Side-chain replacements in an antibody Fv modelled against an EfeO-type cupredoxin-like protein

The target, an EfeO-type cupredoxin-like domain-containing protein from a mine drainage metagenome: MKRTLTTFIATLALVALGAGARPAGAAGVTNEVAAAGATSIVASSDGKFTPSTIVMHVGKTTTLHLTSSGGVHGLVSNRLHIPLTRIQPGKTVNVAVTPTKAGTYVLPCAIFCGLNHANMKLTVIVKQ

The starting Fv: VH: EVQLQQSGTVLARPGASVKMSCKASGYTFTDYEMHWVKQRPGQGLEWIGTIDPKIDKASYNQKFKGKAKLTAVTSASTAYMEVSSLTNEDSAVYYCTRLGYADDDGTDYWGQGTSVTVSS VL: DVLMTQTPLSLPVSLGDQASISCRSSQSFLYSNGDSVLEWYLQKPGQSPKLLIYKGSDRASGVPDRFSGSGSGTDFTLKISRVEAEDLGVYYCFQYVRTLTFGGGTKLEIK

Backbone model:
């Protein structure tokens, strides 16, 4: 009998398998801007953004999904038009960013977050 | 409901140390930093330092390095401050607080204050 | 480090008066959307301090609309349109960008 097997198993997966929207947190957060233009970033008590480097493109909007795994943190950039944005535990904050100039932008944590505050930064690489 | 309950009034001698506590309830203690603030009689508010209870590490106002020591015990949801080598200048009310900037909705929490009097 | 200078140090008023309290920072807090890292706290006699204004102009929960905060950059103002007895106490401005800094305080008191 012939009908069988292949398929599955495929199982939906693929085509999906990939069927369905990719979870924001699972998508290649360091190297990839999702098709919907979203990137998840976690700020942590040890004074890090994860990922600590992200890539954007001139004229394309990327929505940052910002969360904290501990402590209160912040982002701001006049040059990238990112408003002063508080990142606190238990909430997701969304910021849409449309860069106008290529370059490398280093964003220090904008809100006092304790011992590692001085070294906490997010690097945004904007390509054409 | 969030509450910060501080330990009681302390009378101390010069040269001694005092250790005071701030017990937190109503939120996940390790999610937020705890700040300590000094107020001498008739004077303003002065930030002493900040403890991150998730990693049990503190940062200090330079003026208070070596004078104050901040620690936290996560299993008890309690922050501690020890003030050493007491002098008359250490007589003050000491507050623990989760300051307003920690919440985007304009909410702050303060302990009731611990009064410390240093007398010879 | 950021210095926060408040004026006046003492502000005697009659009940029903308008009151205006100034805070000047040694560094600018001007951001692209006009947001501020400036807060105002009120400490009533015998009480712990309590948040009054956050983000430079937003009133904390339960704060009446006779309180208004304004300003940006280095200059900030708290106004009370009609002073009531429960408004008496010491007002502190506060910033949280690099370190945590309170202003020296302004005592609002009855003439």
């Amino acid at each position: 009998m012939k009908r069988t097997l292949t398929t599955f198993i495929a199982t939906l997966a693929l085509v999906a398998l990939g069927a369905g929207a990719r979870p924001a947190g699972a998508a290649g957060v360091t190297n990839e801007v999702a098709a919907a233009g979203a990137t998840s970033i976690v700020a942590s008590s040890d004074g890090k953004f994860t990922p600590s480097t992200i890539v954007m493109h001139v004229g394309k909007t990327t929505t940052l999904h910002l969360t904290s795994s501990g402590g209160v943190h912040g982002l701001v950039s006049n040059r990238l038009h990112i408003p002063l944005t508080r990142i606190q535990p238990g909430k997701t904050v969304n910021v849409a960013v449309t860069p106008t100039k290529a370059g490398t932008y280093v964003l220090p944590c904008a809100i006092f977050c304790g011992l590692n505050h001085a070294n906490m930064k997010l690097t945004v690489i904007v390509k054409q | 409901e969030v509450q910060l309950q501080q330990s009681g009034t302390v009378l101390a001698r010069p040269g001694a140390s005092v250790k005071m506590s701030c017990k937190a309830s109503g939120y996940t203690f390790t999610d937020y930093e705890m700040h300590w603030v000094k107020q001498r009689p008739g004077q303003g508010l002065e930030w002493i330092g900040t403890i991150d209870p998730k990693i049990d590490k503190a940062s200090y106002n330079q003026k208070f390095k070596g004078k104050a020591k901040l620690t936290a015990v996560t299993s008890a949801s309690t922050a501690y401050m020890e003030v050493s080598s007491l002098t008359n200048e250490d007589s003050a009310v000491y507050y623990c607080t989760r300051l307003g900037y920690a919440d985007d909705d304009g909410t702050d929490y303060w302990g009731q204050g611990t009064s410390v009097t240093v007398s010879s | 480090d950021v210095l926060m200078t408040q004026t006046p140090l003492s502000l005697p008023v009659s009940l029903g008066d308008q009151a205006s309290i100034s805070c000047r920072s040694s560094q600018s807090f001007l951001y692209s959307n006009g947001d501020s890292v400036l807060e105002w706290y009120l400490q009533k006699p015998g009480q712990s301090p309590k948040l009054l204004i956050y983000k430079g102009s937003d009133r904390a929960s339960g704060v009446p609309d006779r309180f208004s905060g304004s300003g940006s950059g280095t200059d900030f103002t708290l106004k009370i349109s009609r002073v009531e007895a429960e408004d008496l106490g010491v007002y502190y401005c506060f910033q949280y960008v690099r370190t945590l800094t309170f202003g020296g305080g302004t005592k609002l008191e009855i003439k």

The site consisted mostly of target loops, including G71–V72, P83–P89 and A110–L115, with R86 on a strand and H117 in a helix. Antibody residues are marked heavy-chain or light-chain and numbered sequentially along each chain; unmarked residues belong to the target. All structures and binding effects were computed, and none was measured. Each variant was built on, and compared with, the best design so far, called the working design.

By the model's reckoning, heavy-chain Y32R/S59E/D104Y bound about as well as the starting design. In a shifted pose, heavy-chain R32 lost the tyrosine's packing on V72 and P89 and its hydrogen bond to Q88. Heavy-chain E59 touched F112 in place of L115, and heavy-chain Y104 exchanged a backbone hydrogen bond to Q88 for packing on R86. New hydrogen bonds from light-chain R98 to the P108–A110 backbone may have offset the losses. The starting design was retained.

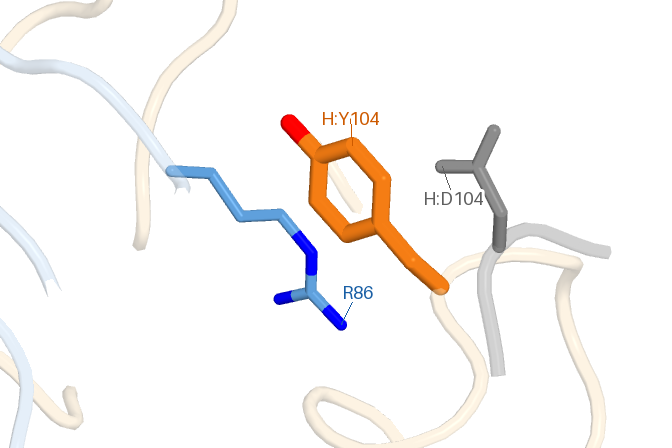
Heavy-chain D104Y near R86, with the earlier binder overlaid on the new pose; old side chains are gray, new ones orange and target residues blue. In every panel, a dashed line is a polar contact in that particular model; the description keeps to bonds found in a majority of the models.

Given light-chain R98F, in CDR-L3, the model expected greatly improved binding, and this variant became the working design. Both side chains only grazed F112 and H117, and heavy-chain K54 lost its packing on S45, so the contacts did not explain the gain. An uncharged ring may have suited the edge of this largely nonpolar patch better than arginine.

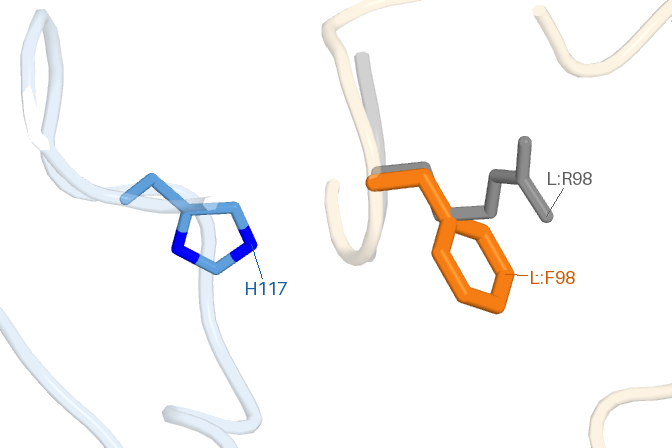
Light-chain R98F with target H117.

The predicted affinity of heavy-chain G100E, in CDR-H3, was severely compromised. The glycine had made no steady target contact, and the variant could not be placed on the target with confidence. With no reliable structure to explain the loss, it showed only that glutamate fared poorly in this particular background. It was not kept.

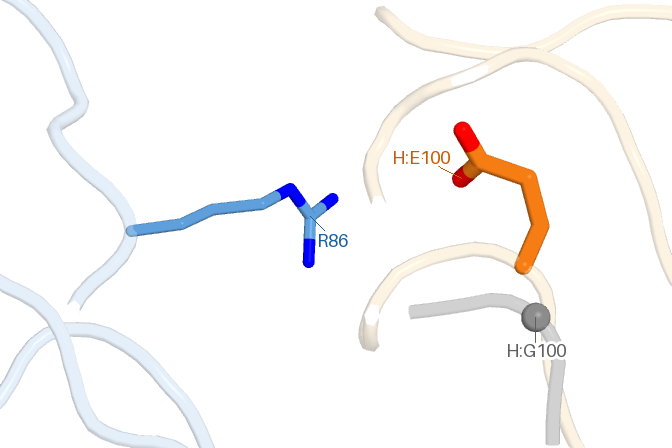
Heavy-chain G100E with target R86.

All told, heavy-chain I55L/Y101F/D103N was predicted to bind much more weakly, and was set aside. Heavy-chain L55 packed on D46 instead of S45, while heavy-chain F101 preserved the tyrosine's packing on I111 and backbone hydrogen bond to R86. Heavy-chain N103 lacked the aspartate's hydrogen bond to Q88, and bonds from heavy-chain Y32 to Q88 and heavy-chain K54 to the S69 backbone also disappeared. The thinner polar network may have mattered, but no single replacement could be blamed.

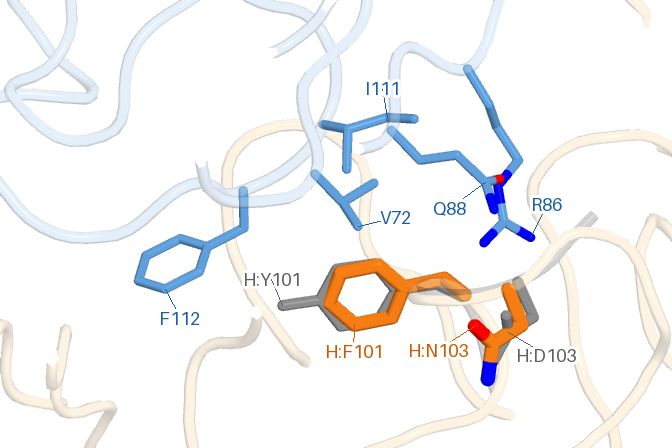
Heavy-chain Y101F/D103N with target V72, R86, Q88, I111 and F112.

Heavy-chain D52S, in CDR-H2, was a stronger binder by the model's estimate and became the working design. The aspartate had hydrogen-bonded to S45, whereas the serine merely brushed S45 and C113. Heavy-chain I55 gained packing on D46 and heavy-chain Y101 a hydrogen bond to the F112 backbone, although heavy-chain D103 lost its bond to Q88. Removing a negative charge near the acidic D46 may have been worth more than the lost bonds.

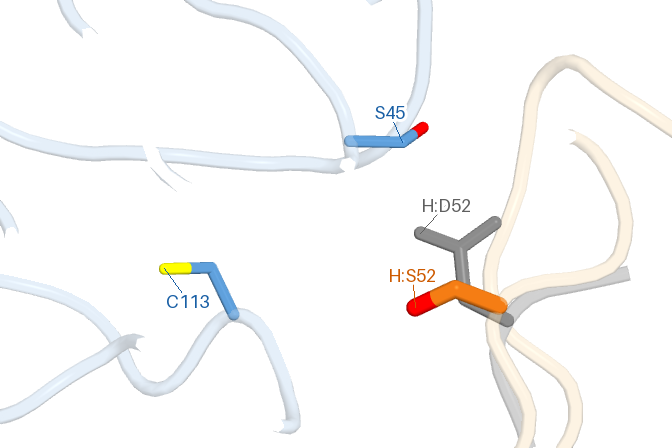
Heavy-chain D52S with target S45 and C113.

With heavy-chain Y101D, the model expected sharply diminished binding. The CDR-H3 tyrosine had packed on I111 and hydrogen-bonded to R86 and the F112 backbone; the aspartate made only glancing contact with Q88. Heavy-chain D104 also lost its salt bridge with R86. A short, charged side chain probably could not cover the hydrophobic surface that the ring had occupied, and the tyrosine was retained.

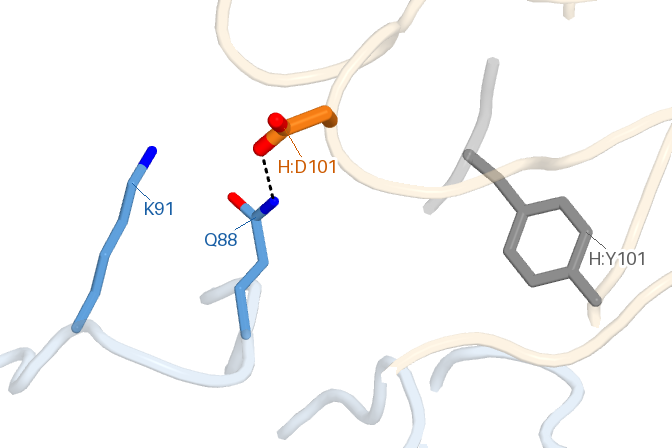
Heavy-chain Y101D with target Q88 and K91, the earlier binder overlaid on the new pose.

Predicted affinity for heavy-chain E33N, in CDR-H1, was essentially unaltered. The glutamate had packed on G71 and hydrogen-bonded to the V72 backbone, while the asparagine bonded to the C113 backbone instead. One polar contact apparently substituted for another, suggesting that the charge was dispensable. The working design kept its glutamate.

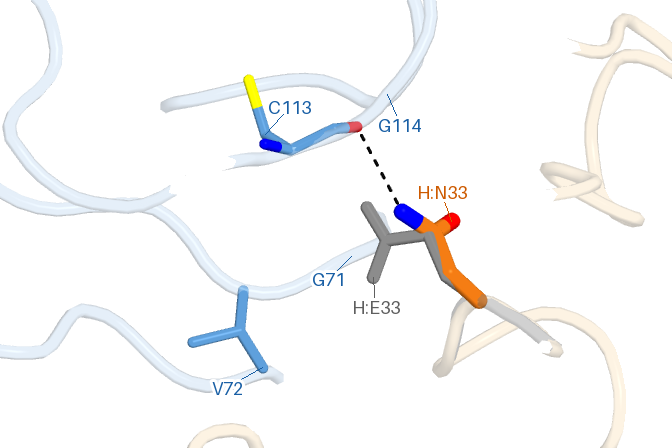
Heavy-chain E33N with target G71, V72, C113 and G114.

Overall, heavy-chain G100E with light-chain S36A/V97L bound more strongly in the model, and all three replacements entered the working design. Heavy-chain E100 formed a salt bridge and a backbone hydrogen bond with R86, and heavy-chain D103 also paired with that arginine. Heavy-chain Y101 gave up its bonds to R86 and F112 but gained packing on V72. Light-chain L97 kept the backbone bond to H117 and added packing on A110, while light-chain A36 lay just within reach of L84.

Charge pairing and added nonpolar contact were both plausible sources of the gain. Because G100E had fared badly alone, its effect appeared to depend on the accompanying light-chain replacements, the intervening heavy-chain D52S, or both.

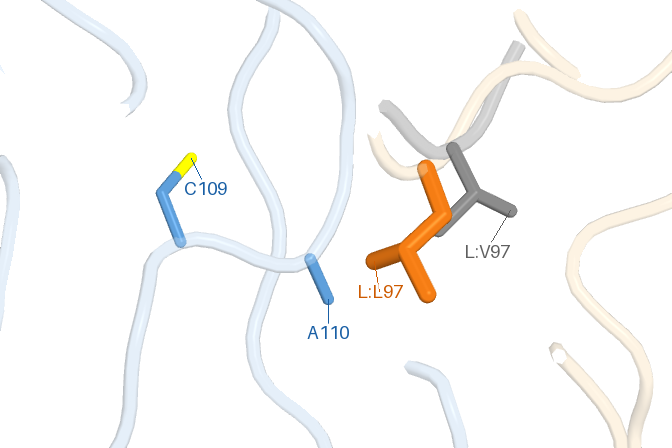
Light-chain V97L with target C109 and A110.

The model judged light-chain K55I, in CDR-L2, a much weaker binder, and it was dropped. The lysine had packed on L84, but the isoleucine made no steady target contact. Light-chain D35 lost its hydrogen bond to the L84 backbone, light-chain Y31 moved from N78 toward L84 and A110, and heavy-chain T50 left F112. The long, flexible lysine may have reached L84 in a way that a shorter, branched side chain could not.

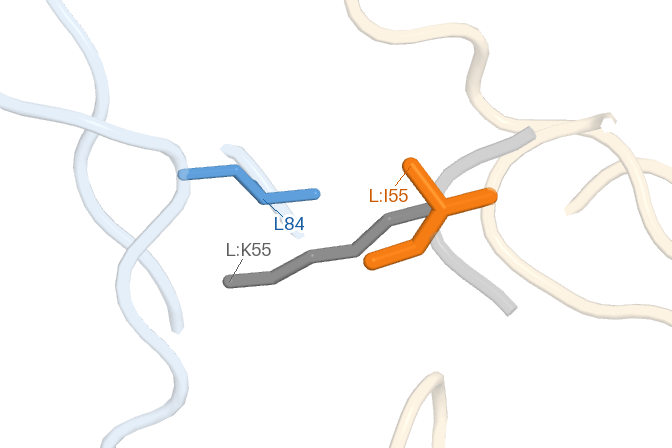
Light-chain K55I with target L84.

For heavy-chain Y32N/S59A/D103Y, binding was expected to be greatly diminished. Heavy-chain N32 lost the contacts with V72, Q88 and P89, and heavy-chain Y103 kept none of the aspartate's interactions with R86. Heavy-chain A59 packed on F112 instead of G114 and L115. The pose shifted, bringing light-chain K55 close to the like-charged R86. These effects could not be separated, and the working design stood.

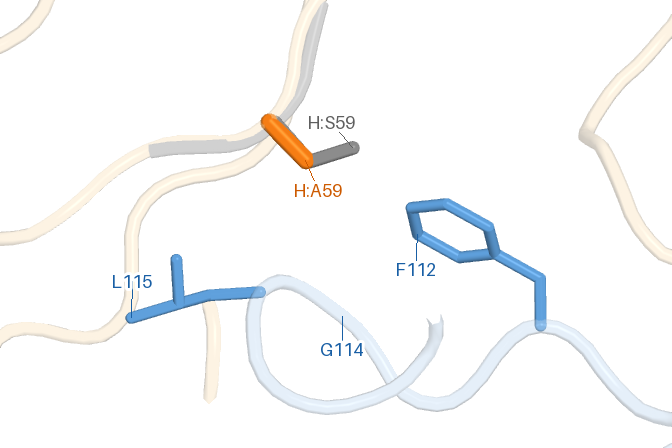
Heavy-chain S59A with target F112, G114 and L115, the earlier binder overlaid on the new pose.

Computed affinity for light-chain L100M, in CDR-L3, was reduced, so the leucine stayed. Both residues packed on F112, leaving no evident change in contacts to account for the result. Branched leucine may have fitted the aromatic ring more snugly than flexible methionine.

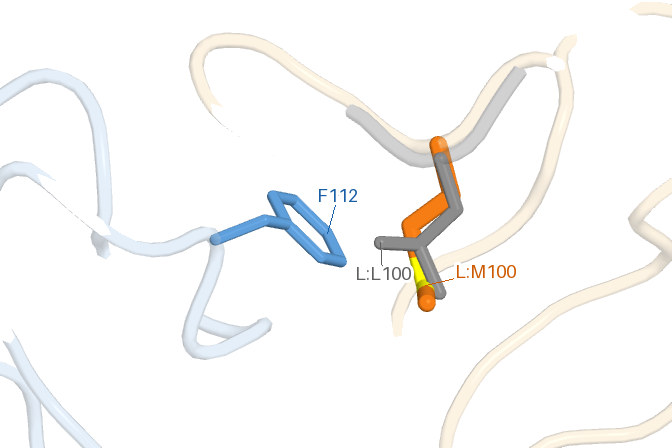
Light-chain L100M with target F112.

Taken together, heavy-chain S52D/E100G and light-chain F98R were predicted to weaken binding greatly. These replacements restored the starting residues. Heavy-chain D52 regained its hydrogen bond to S45, but heavy-chain G100 offered nothing to R86, and heavy-chain D103 stopped packing on it. Light-chain R98, like the phenylalanine, only skimmed F112 and H117. The result agreed with the earlier gains without apportioning them, and the reversions were not kept.

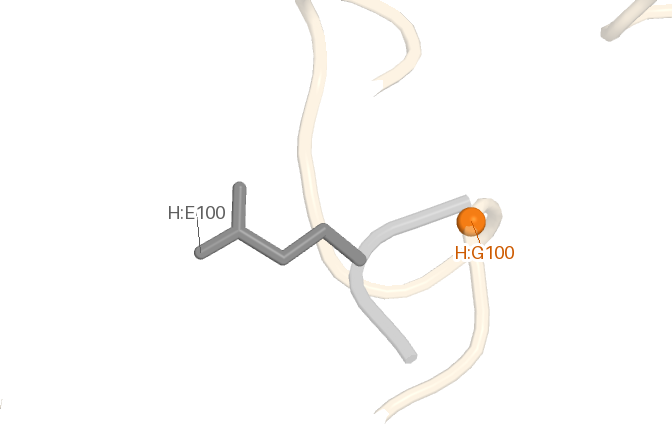
Heavy-chain E100G, with the earlier binder overlaid on the new pose and no target residue near enough to be drawn.

As the model saw it, heavy-chain D103S was about as good a binder as the working design, which remained in place. The aspartate's salt bridge, packing and hydrogen bond with R86 all vanished, and the serine found no steady partner in a shifted pose. The contacts did not explain this tolerance, though neighbouring CDR-H3 carboxylates may have made the aspartate redundant.

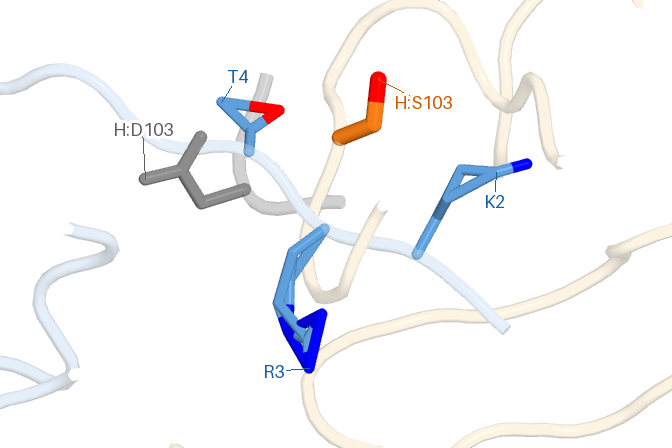
Heavy-chain D103S with target K2, R3 and T4, the earlier binder overlaid on the new pose.

Given heavy-chain Y32I, the model expected roughly unaltered binding. The isoleucine still packed on V72 but lost the tyrosine's contacts with Q88 and P89. Elsewhere, heavy-chain K54 gained packing on S45 and heavy-chain D104 a salt bridge with K91, which may have compensated. The ring thus appeared replaceable, but the variant offered no advantage and was not adopted.

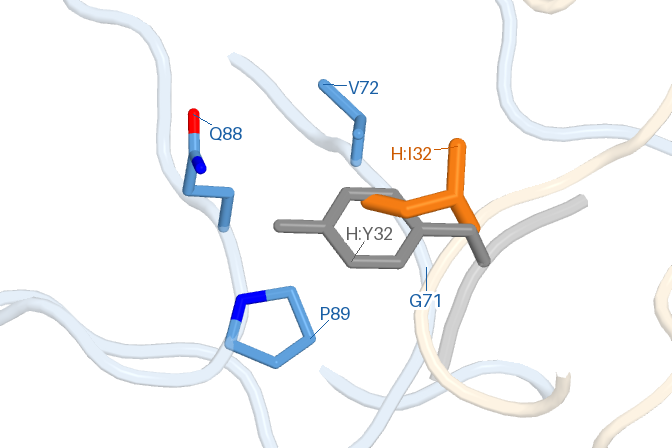
Heavy-chain Y32I with target G71, V72, Q88 and P89.

Predicted affinity for heavy-chain T30S with light-chain V37L/L97D was badly compromised, and the variant was discarded. Heavy-chain T30 had made no steady contact, light-chain V37 had packed on L84, and light-chain L97 had packed on A110 and bonded through its backbone to H117. No dependable pose emerged. A carboxylate against A110 or crowding at L84 could have contributed, but neither was tested alone.

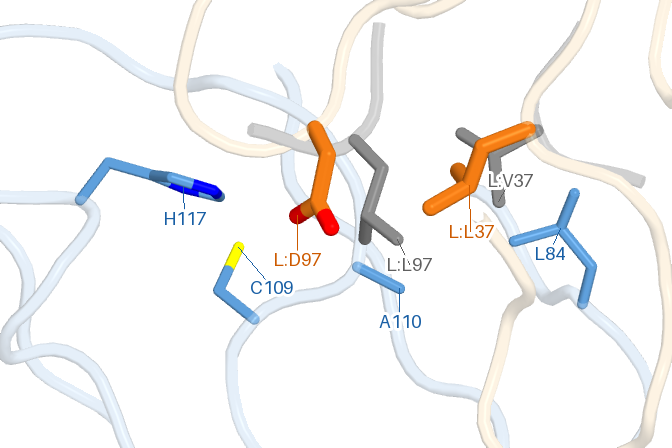
Light-chain V37L/L97D with target L84, C109, A110 and H117, the variant overlaid on the earlier design's pose.

The best design overall carried heavy-chain D52S/G100E and light-chain S36A/V97L/R98F. It was predicted to bind far better than the starting Fv, with a confidently modelled interface.

Its sequence was: VH: EVQLQQSGTVLARPGASVKMSCKASGYTFTDYEMHWVKQRPGQGLEWIGTISPKIDKASYNQKFKGKAKLTAVTSASTAYMEVSSLTNEDSAVYYCTRLEYADDDGTDYWGQGTSVTVSS VL: DVLMTQTPLSLPVSLGDQASISCRSSQSFLYSNGDAVLEWYLQKPGQSPKLLIYKGSDRASGVPDRFSGSGSGTDFTLKISRVEAEDLGVYYCFQYLFTLTFGGGTKLEIK

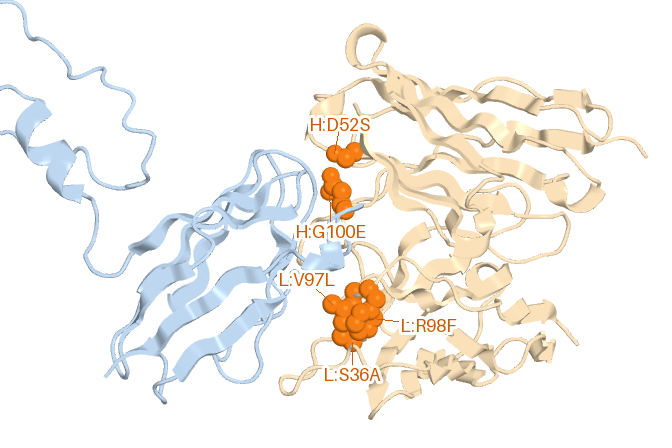
The final complex, with the target pale blue, the binder pale orange and side chains that differ from the start shown as orange spheres.

The predictions favored a binder that covered the target's hydrophobic loop residues and presented acidic side chains to R86. Heavy-chain W47 and T50 and light-chain L100 packed on F112, with leucine preferred over methionine. Aromatic heavy-chain Y101 and light-chain Y96 covered I111, light-chain L97 covered A110, and light-chain D35, V37 and the long K55 met L84. Heavy-chain E100, D103, D104 and D105 paired with R86, although E100 depended on its background and D103 could be exchanged for serine. Uncharged residues were favored at heavy-chain 52 (serine) and light-chain 98 (phenylalanine), while heavy-chain 32 accepted isoleucine and heavy-chain 33 asparagine.

The clearest single replacements to avoid, according to the model, were aspartate at heavy-chain 101 and isoleucine at light-chain 55, along with a return to arginine at light-chain 98 or aspartate at heavy-chain 52. Aspartate at light-chain 97 was suspect, but only as part of a combination.